The target is a polyketide cyclase from Mycobacteriaceae.

Target sequence: MVGVGDDLAVDANGDVLARRFDGDRMGSGWLEYGAIAHDRTNVAVPLRIPVSLATIRDMSAHGPASAEASTDIAAEPATVYALITDLPTLATLAEEATEMVWHRGDRVAPGAVFKGRNQQGSKKWTTTCTVTDAEPGRAFAFDVKSLVIPVAHWRYDITATDSGCTVTERTWDKRPGWFRTPAGIATGVRDRDTANAKHIKLTLQRLKERAER

Starting binder sequence: NAKVRAAFERMMDRFYKFIEEHDDAGDYQLIVDFLKGVRVDLKAGVEAAKGDPALHALLKREFAEFNRLLAKVKVERDRQQARRARGLPDAPDD

Predicted structure:
Amino acid sequence: MVGVGDDLAVDANGDVLARRFDGDRMGSGWLEYGAIAHDRTNVAVPLRIPVSLATIRDMSAHGPASAEASTDIAAEPATVYALITDLPTLATLAEEATEMVWHRGDRVAPGAVFKGRNQQGSKKWTTTCTVTDAEPGRAFAFDVKSLVIPVAHWRYDITATDSGCTVTERTWDKRPGWFRTPAGIATGVRDRDTANAKHIKLTLQRLKERAER
Amino acid sequence: NAKVRAAFERMMDRFYKFIEEHDDAGDYQLIVDFLKGVRVDLKAGVEAAKGDPALHALLKREFAEFNRLLAKVKVERDRQQARRARGLPDAPDD
């Protein structure tokens, strides 16, 4: 119930106040607000913000990610962004996808919709993906539904470095309990977060290999 | 519990058959009819779980969550039918 990692505070304008997660963990989610906000958990720490405000809003809106991973890529942020927002390319990076096509709009933009055609064995299904963030060279995020059922939120963050960029991929399991519990009982398999963590690492590895060619 | 598992196996089979057959379903009445079938299976699972108080309580809460979704989908179905009755295209925010 009480999540130490969820102590993000906002001011009256919705701007995120700085806080420190878990002491020794380095990462995104830290902000500095001048001199007026030092302490959310009884710790006064000057912090820097390595991520966009939109990324912090996603973490506030969705809670902690179900799975995430990062990789360093020796390529420009714009090159990596172009790869992950090109649907034919993205489909080759993903584990279960056979095709991804624009359904509403014809290119990456907030509100654009694409369909993912997926297959595992003889089972085929379509997911509907709505772009929520599209910041060139910085971020790409989308919501995934199967029919009317929310399934996931996915987010890529790209942060420039001296030798290229760091790409972080995050996913949030959005499936409601009325679906998750029956599915788990029917199949006897529960560890969706472990499977997603493996898929994220594979996707990032494939992206790195493609981008560094 | 074999009866709970059987109810949920039927539910999952219903779901995968529906999305395979209607992968571009934009007709909310079809979705409502499908969800009413899911409701039968969910209710059967709740009933079968009565001998397991913790599972029964969990499934009852989840059944209430499902019924709230079904109510929302019925509202969207009604909106779609009203638009179609006026000759308008379906709403763009499906």

Every structure and effect described here comes from prediction rather than measurement.

## Design 1

Suppose the starting binder, our first baseline, takes valine in place of Phe15 and histidine in place of Leu59. Would that be an upgrade for predicted binding?

Result: No, a severe downgrade. In the baseline, Phe15 rests against the target's Ile149 and Phe179, while Leu59 only grazes its Thr181. The variant cannot be placed reliably on the target, so its contacts are unknown. Losing the large ring is a plausible cause, but the two substitutions are not separated.

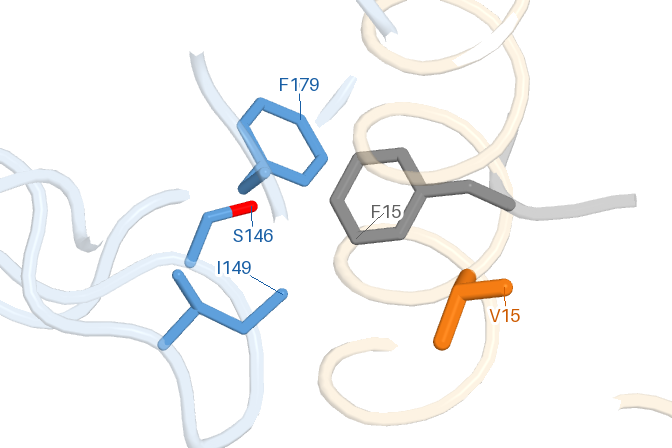
Valine (orange) in place of Phe15 (gray), overlaid on the baseline pose, with the target's Ser146, Ile149 and Phe179 in blue. These views use one predicted model apiece and draw its polar contacts as dashes; the description keeps to bonds found in a majority of the models.

## Design 2

Does valine in place of the binder's Met12 compromise recognition of the target?

Result: No, predicted recognition is essentially unaffected. Methionine reaches the target's Phe179 and Ala183, whereas the shorter valine keeps only Ala183. The binder's Tyr16 now meets Phe179, which may compensate. The baseline stays.

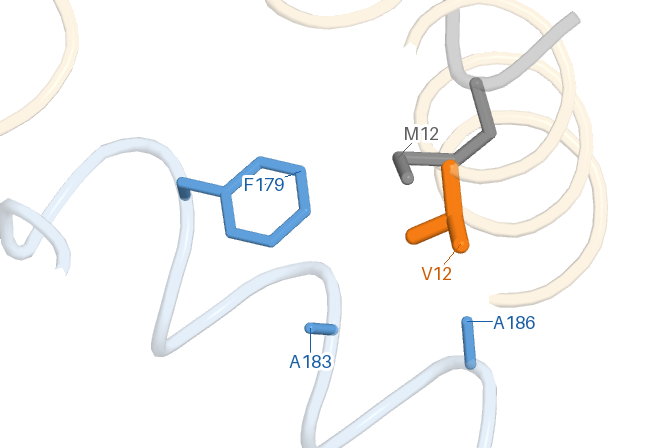
Valine in place of Met12, with the target's Phe179, Ala183 and Ala186.

## Design 3

Should valine in place of the binder's Glu62 be avoided?

Result: Not necessarily; it is predicted to be neutral. Glutamate lies against the target's Gly177 and Trp178 and hydrogen-bonds to Thr181. Valine cannot form that bond but fits against Trp178, Thr181 and Pro182, so nonpolar contact seems a fair exchange. The substitution is not carried forward.

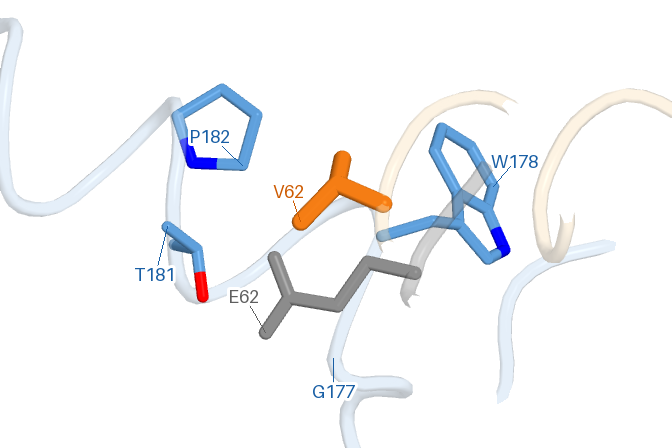
Valine in place of Glu62, with the target's Gly177, Trp178, Thr181 and Pro182.

## Design 4

Suppose the binder has isoleucine in place of both Arg5 and Phe66. Would that be an upgrade for binding?

Result: No, a predicted downgrade. Position 5 trades a glancing contact with the target's Ile185 for one with Pro182, and position 66 still meets the target's Trp178. The binder shifts, however: its Glu9 leaves Ala186 and its Met11 leaves Trp178 and Phe179. New target contacts from its Asp23 and Asp24 apparently do not make up for this. Either substitution could be responsible, and neither is kept.

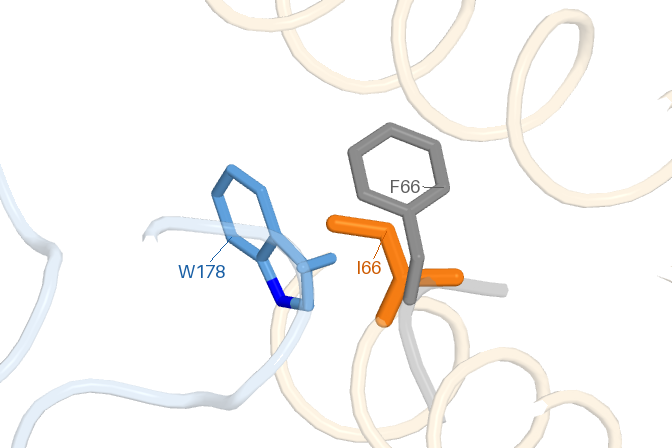
Isoleucine in place of Phe66, with the target's Trp178.

## Design 5

Does serine in place of the binder's Val38 compromise recognition of the target?

Result: No, modelled recognition is about the same. Val38, on the second helix, only brushes the target's Trp178, and serine makes no lasting contact. There was probably little to lose here. The baseline is unchanged.

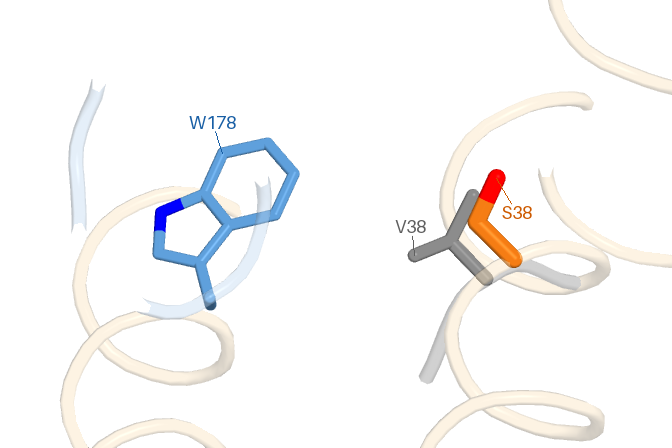
Serine in place of Val38, with the target's Trp178.

## Design 6

Should phenylalanine in place of the binder's Glu65 be avoided?

Result: Yes, predicted binding drops sharply. Glu65, on the third helix, hydrogen-bonds to the target's backbone at Gly177 and Trp178 and leans on Trp178. A phenyl ring cannot make those bonds and settles against the target's Pro176 instead. The pose shifts, and the binder's Phe8, Glu9 and Met11 lose contacts, suggesting that the backbone bonds help align the wider interface. Glu65 stays.

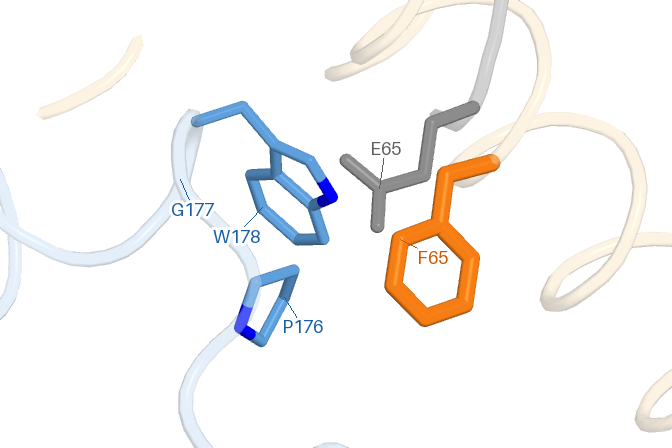
Phenylalanine in place of Glu65, with the target's Pro176, Gly177 and Trp178.

## Design 7

Suppose the binder takes tyrosine in place of Phe8 and isoleucine in place of Met12. Would that be an upgrade for binding?

Result: No, the prediction is more of a wash. Tyrosine keeps the contacts with the target's Pro182 and Ile185, and isoleucine keeps those with its Phe179 and Ala183. An aromatic ring and a nonpolar chain remain where they were, which probably explains the tolerance. Neither substitution joins the baseline.

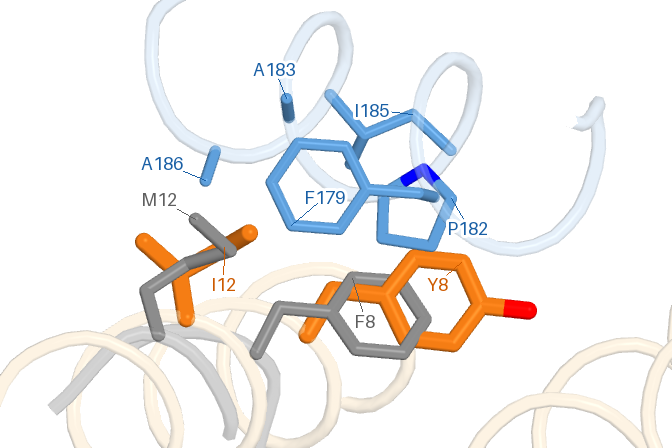
Tyrosine in place of Phe8 and isoleucine in place of Met12, with the target's Phe179, Pro182, Ala183 and Ile185.

## Design 8

Does leucine in place of the binder's Phe34 compromise recognition of the target?

Result: No, predicted recognition improves. Phe34, on the second helix, presses against the target's Leu147, which the smaller leucine only skims. Elsewhere, the binder's Met12 gains contact with the target's Pro182. Less bulk may let the helices seat more comfortably, though the contacts do not clearly explain the gain. This design becomes the baseline.

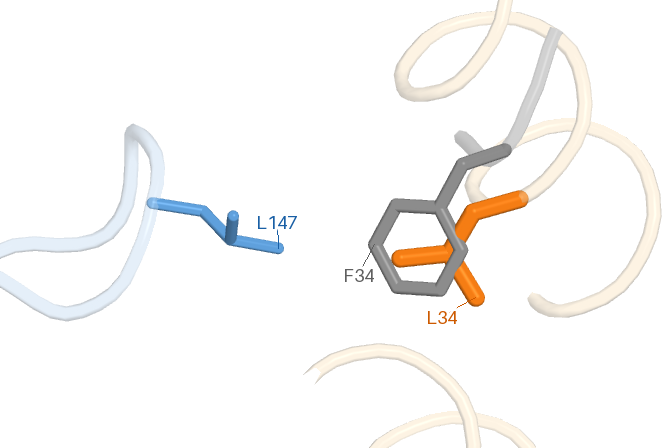
Leucine in place of Phe34, with the target's Leu147.

## Design 9

Should aspartate in place of the binder's Phe8, together with phenylalanine in place of its Leu59, be avoided?

Result: Yes, computed binding falls steeply. Phe8 covers the target's Pro182 and Ile185, but aspartate reaches only Pro182. Phe59 now meets Ile185, while the binder's Val4, Glu9 and Met12 lose contacts along that target helix. A charge on this nonpolar patch is a likely cost, although the pair alone cannot establish that. Both substitutions are dropped.

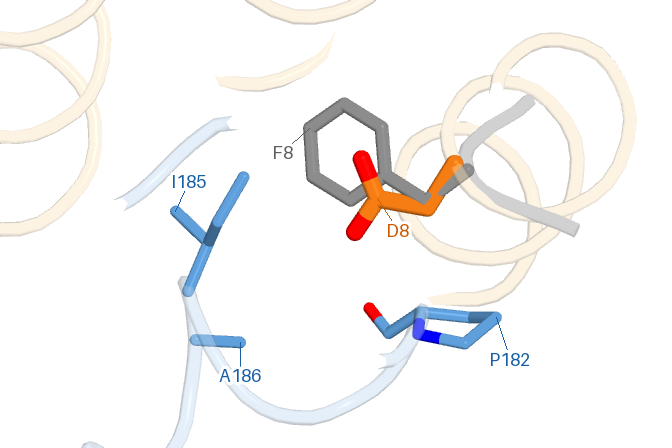
Aspartate in place of Phe8, with the target's Pro182, Ile185 and Ala186.

## Design 10

Suppose leucine goes in place of the binder's Arg5. Would that be an upgrade for binding?

Result: No, it is modelled as a downgrade. Arginine lightly touches the target from Ile185 to Gly188. Leucine sits against the target's Pro182 instead, and the binder's Val4, Glu9 and Met11 lose their contacts with Ile185, Ala186 and Pro182, respectively. A nonpolar residue here may disturb how the first helix lies, which would also fit the isoleucine in design 4. Arg5 stays.

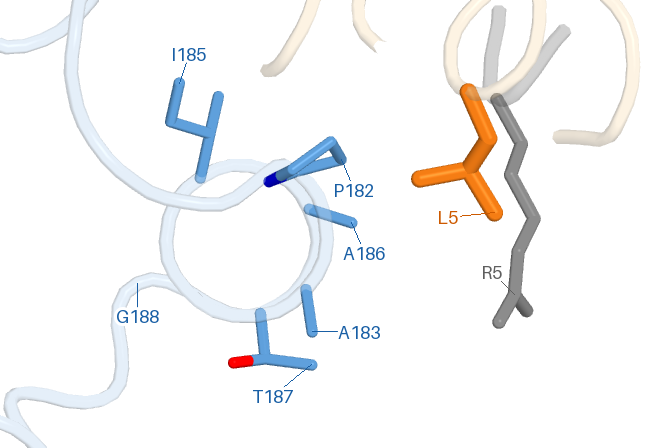
Leucine in place of Arg5, with the target's Pro182, Ala183 and Ile185 through Gly188.

## Design 11

Do phenylalanine in place of Ile19 and alanine in place of Asp93 compromise the binder's recognition of the target?

Result: No, recognition is predicted to improve. Ile19 touches the target's Trp125 and Leu147; phenylalanine keeps both and adds Thr126. The binder's Phe15, Tyr16 and Leu42 also gain contacts, though some others are lost. Position 93 hydrogen-bonds to the target's Arg104 through its own backbone, so alanine preserves that link. The broader ring plausibly covers the target's strand better, but neither substitution is tested alone. Both join Leu34 in the new baseline.

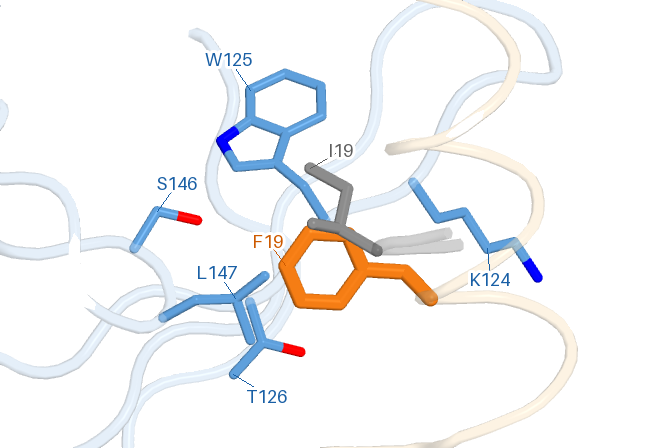
Phenylalanine in place of Ile19, with the target's Trp125, Thr126 and Leu147.

## Design 12

Should phenylalanine in place of the binder's Leu59 be avoided on its own?

Result: Not necessarily; its predicted effect is neutral. Leucine scarcely reaches the target's Thr181, whereas phenylalanine rests on its Ile185. The binder's Asp23 and Ala93 lose backbone hydrogen bonds, perhaps offsetting that gain. This points toward Asp8 as the main problem in design 9, although the baselines differ. Leu59 is retained.

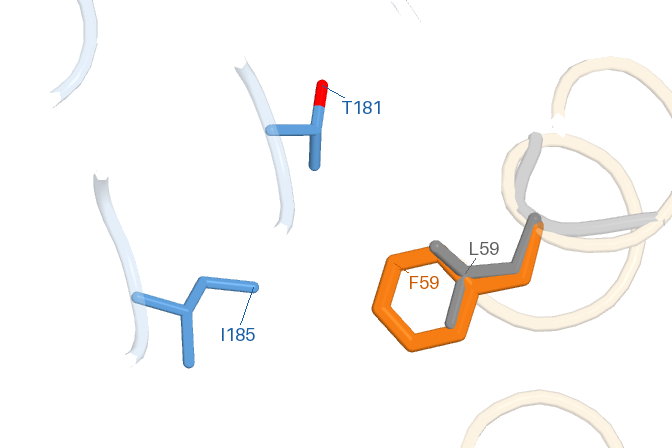
Phenylalanine in place of Leu59, with the baseline overlaid on the new pose beside the target's Thr181 and Ile185.

## Design 13

Suppose the binder takes tryptophan in place of Phe15 and alanine in place of Leu34. Would that be an upgrade for binding?

Result: No, a large predicted downgrade. Phe15 now spans the target's Leu147, Ile149, Trp178 and Phe179. Tryptophan loses Trp178, and alanine gives up position 34's faint touch on Leu147. The larger ring may fit poorly, or alanine may leave too little support between the binder's helices; the two effects cannot be told apart. The baseline holds.

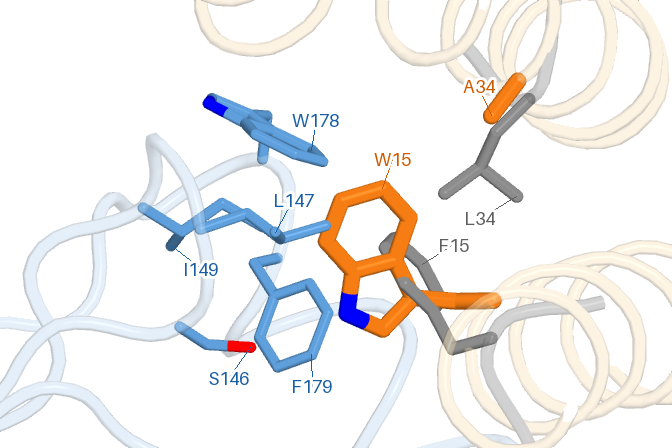
Tryptophan in place of Phe15 and alanine in place of Leu34, with the target's Leu147, Ile149, Trp178 and Phe179.

## Design 14

Does proline in place of the binder's Asp13 compromise recognition of the target?

Result: No, computed recognition hardly changes. Asp13 only grazes the target's Lys123, and proline has no stable contact. Nearby, the binder's Met12 and Phe15 lose contacts, while its Asp24 gains the target's Leu147. Proline usually strains a helix, so this tolerance deserves caution. It is not carried forward.

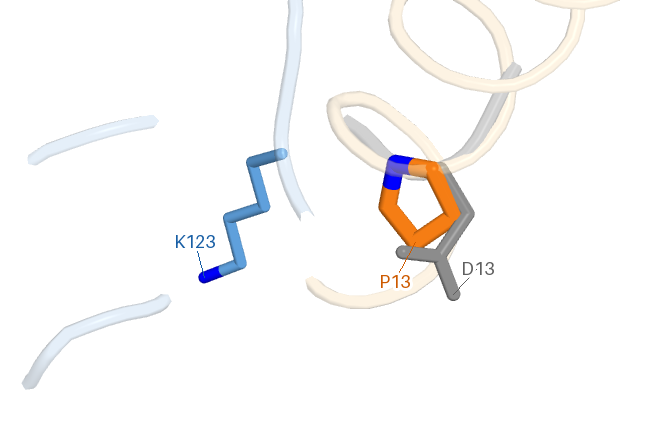
Proline in place of Asp13, with the target's Lys123.

## Design 15

Should glutamine in place of the binder's Glu65 be avoided?

Result: Not necessarily; expected binding is about equal. Like glutamate, glutamine lies against the target's Trp178 and hydrogen-bonds to its backbone, and it also bonds to the backbone of Gly177. Together with design 6, this suggests that hydrogen bonding matters more here than charge. The baseline keeps Glu65.

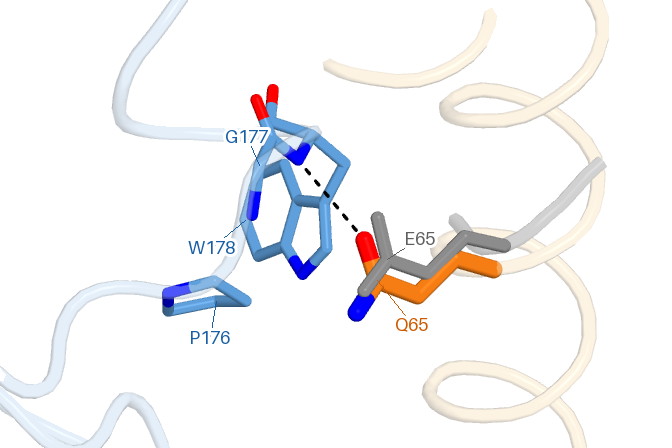
Glutamine in place of Glu65, with the target's Pro176, Gly177 and Trp178.

## Design 16

Suppose the binder has histidine in place of Phe19 and glutamate in place of Leu88. Would that be an upgrade for binding?

Result: No, the prediction is a downgrade. Histidine keeps the contacts with the target's Trp125, Thr126 and Leu147 and adds hydrogen bonds to Ser146 and the Thr126 backbone. Yet the pose shifts, separating the binder's Met11 from the target's Phe179 and breaking Ala93's bond to Arg104. Loop position 88 has no lasting target contact either way. A polar ring may suit this largely nonpolar patch less well, though an indirect effect of Glu88 remains possible. Neither substitution is kept.

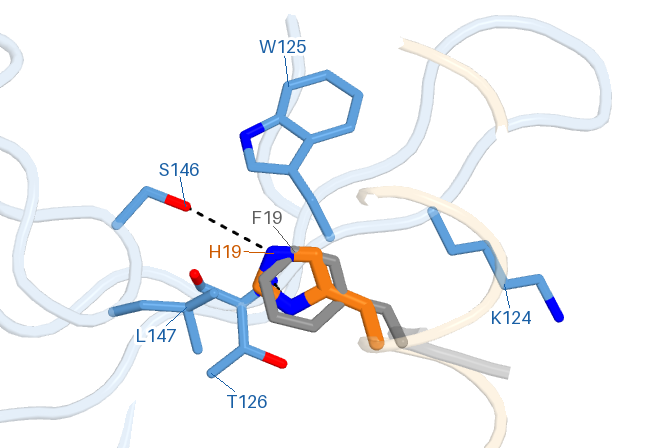
Histidine in place of Phe19, with the target's Trp125, Thr126, Ser146 and Leu147.

## What the predictions favor

The best overall is design 11, carrying leucine in place of Phe34, phenylalanine in place of Ile19 and alanine in place of Asp93. It ranks far above the starting binder, and its interface is confidently predicted.

Final binder sequence: NAKVRAAFERMMDRFYKFFEEHDDAGDYQLIVDLLKGVRVDLKAGVEAAKGDPALHALLKREFAEFNRLLAKVKVERDRQQARRARGLPDAPAD

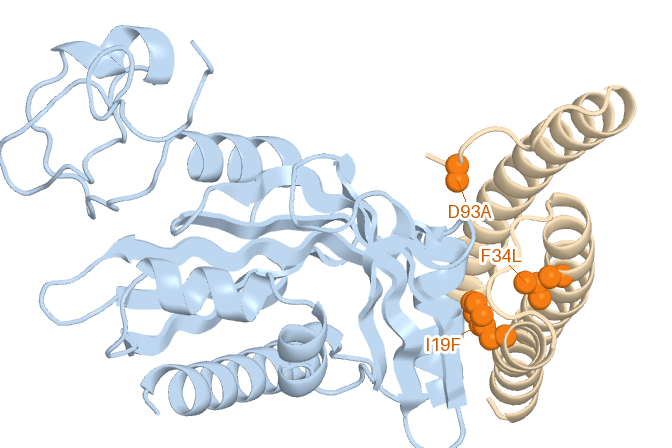
The final complex, with the target in pale blue, the binder in pale orange and side chains that differ from the start as orange spheres.

The predictions favor a nonpolar face on the binder's first helix. Position 8 suits an aromatic ring over the target's Pro182 and Ile185. Phenylalanine at 15 bridges the target's Leu147, Ile149, Trp178 and Phe179, and phenylalanine at 19 covers its Trp125, Thr126 and Leu147. All three preferences are inferred from paired substitutions. Position 12 accepts several nonpolar side chains, and on the second helix leucine is preferred to phenylalanine at 34.

On the third helix, the binder's Phe66 and Leu69 lie against the target's Trp178, and position 65 favors glutamate or glutamine, which can hydrogen-bond to the backbone there. The clearest things to avoid are phenylalanine at 65 and leucine in place of Arg5. Paired substitutions also warn against aspartate at 8, valine or tryptophan at 15, histidine at 19, alanine at 34 and isoleucine at 5 or 66.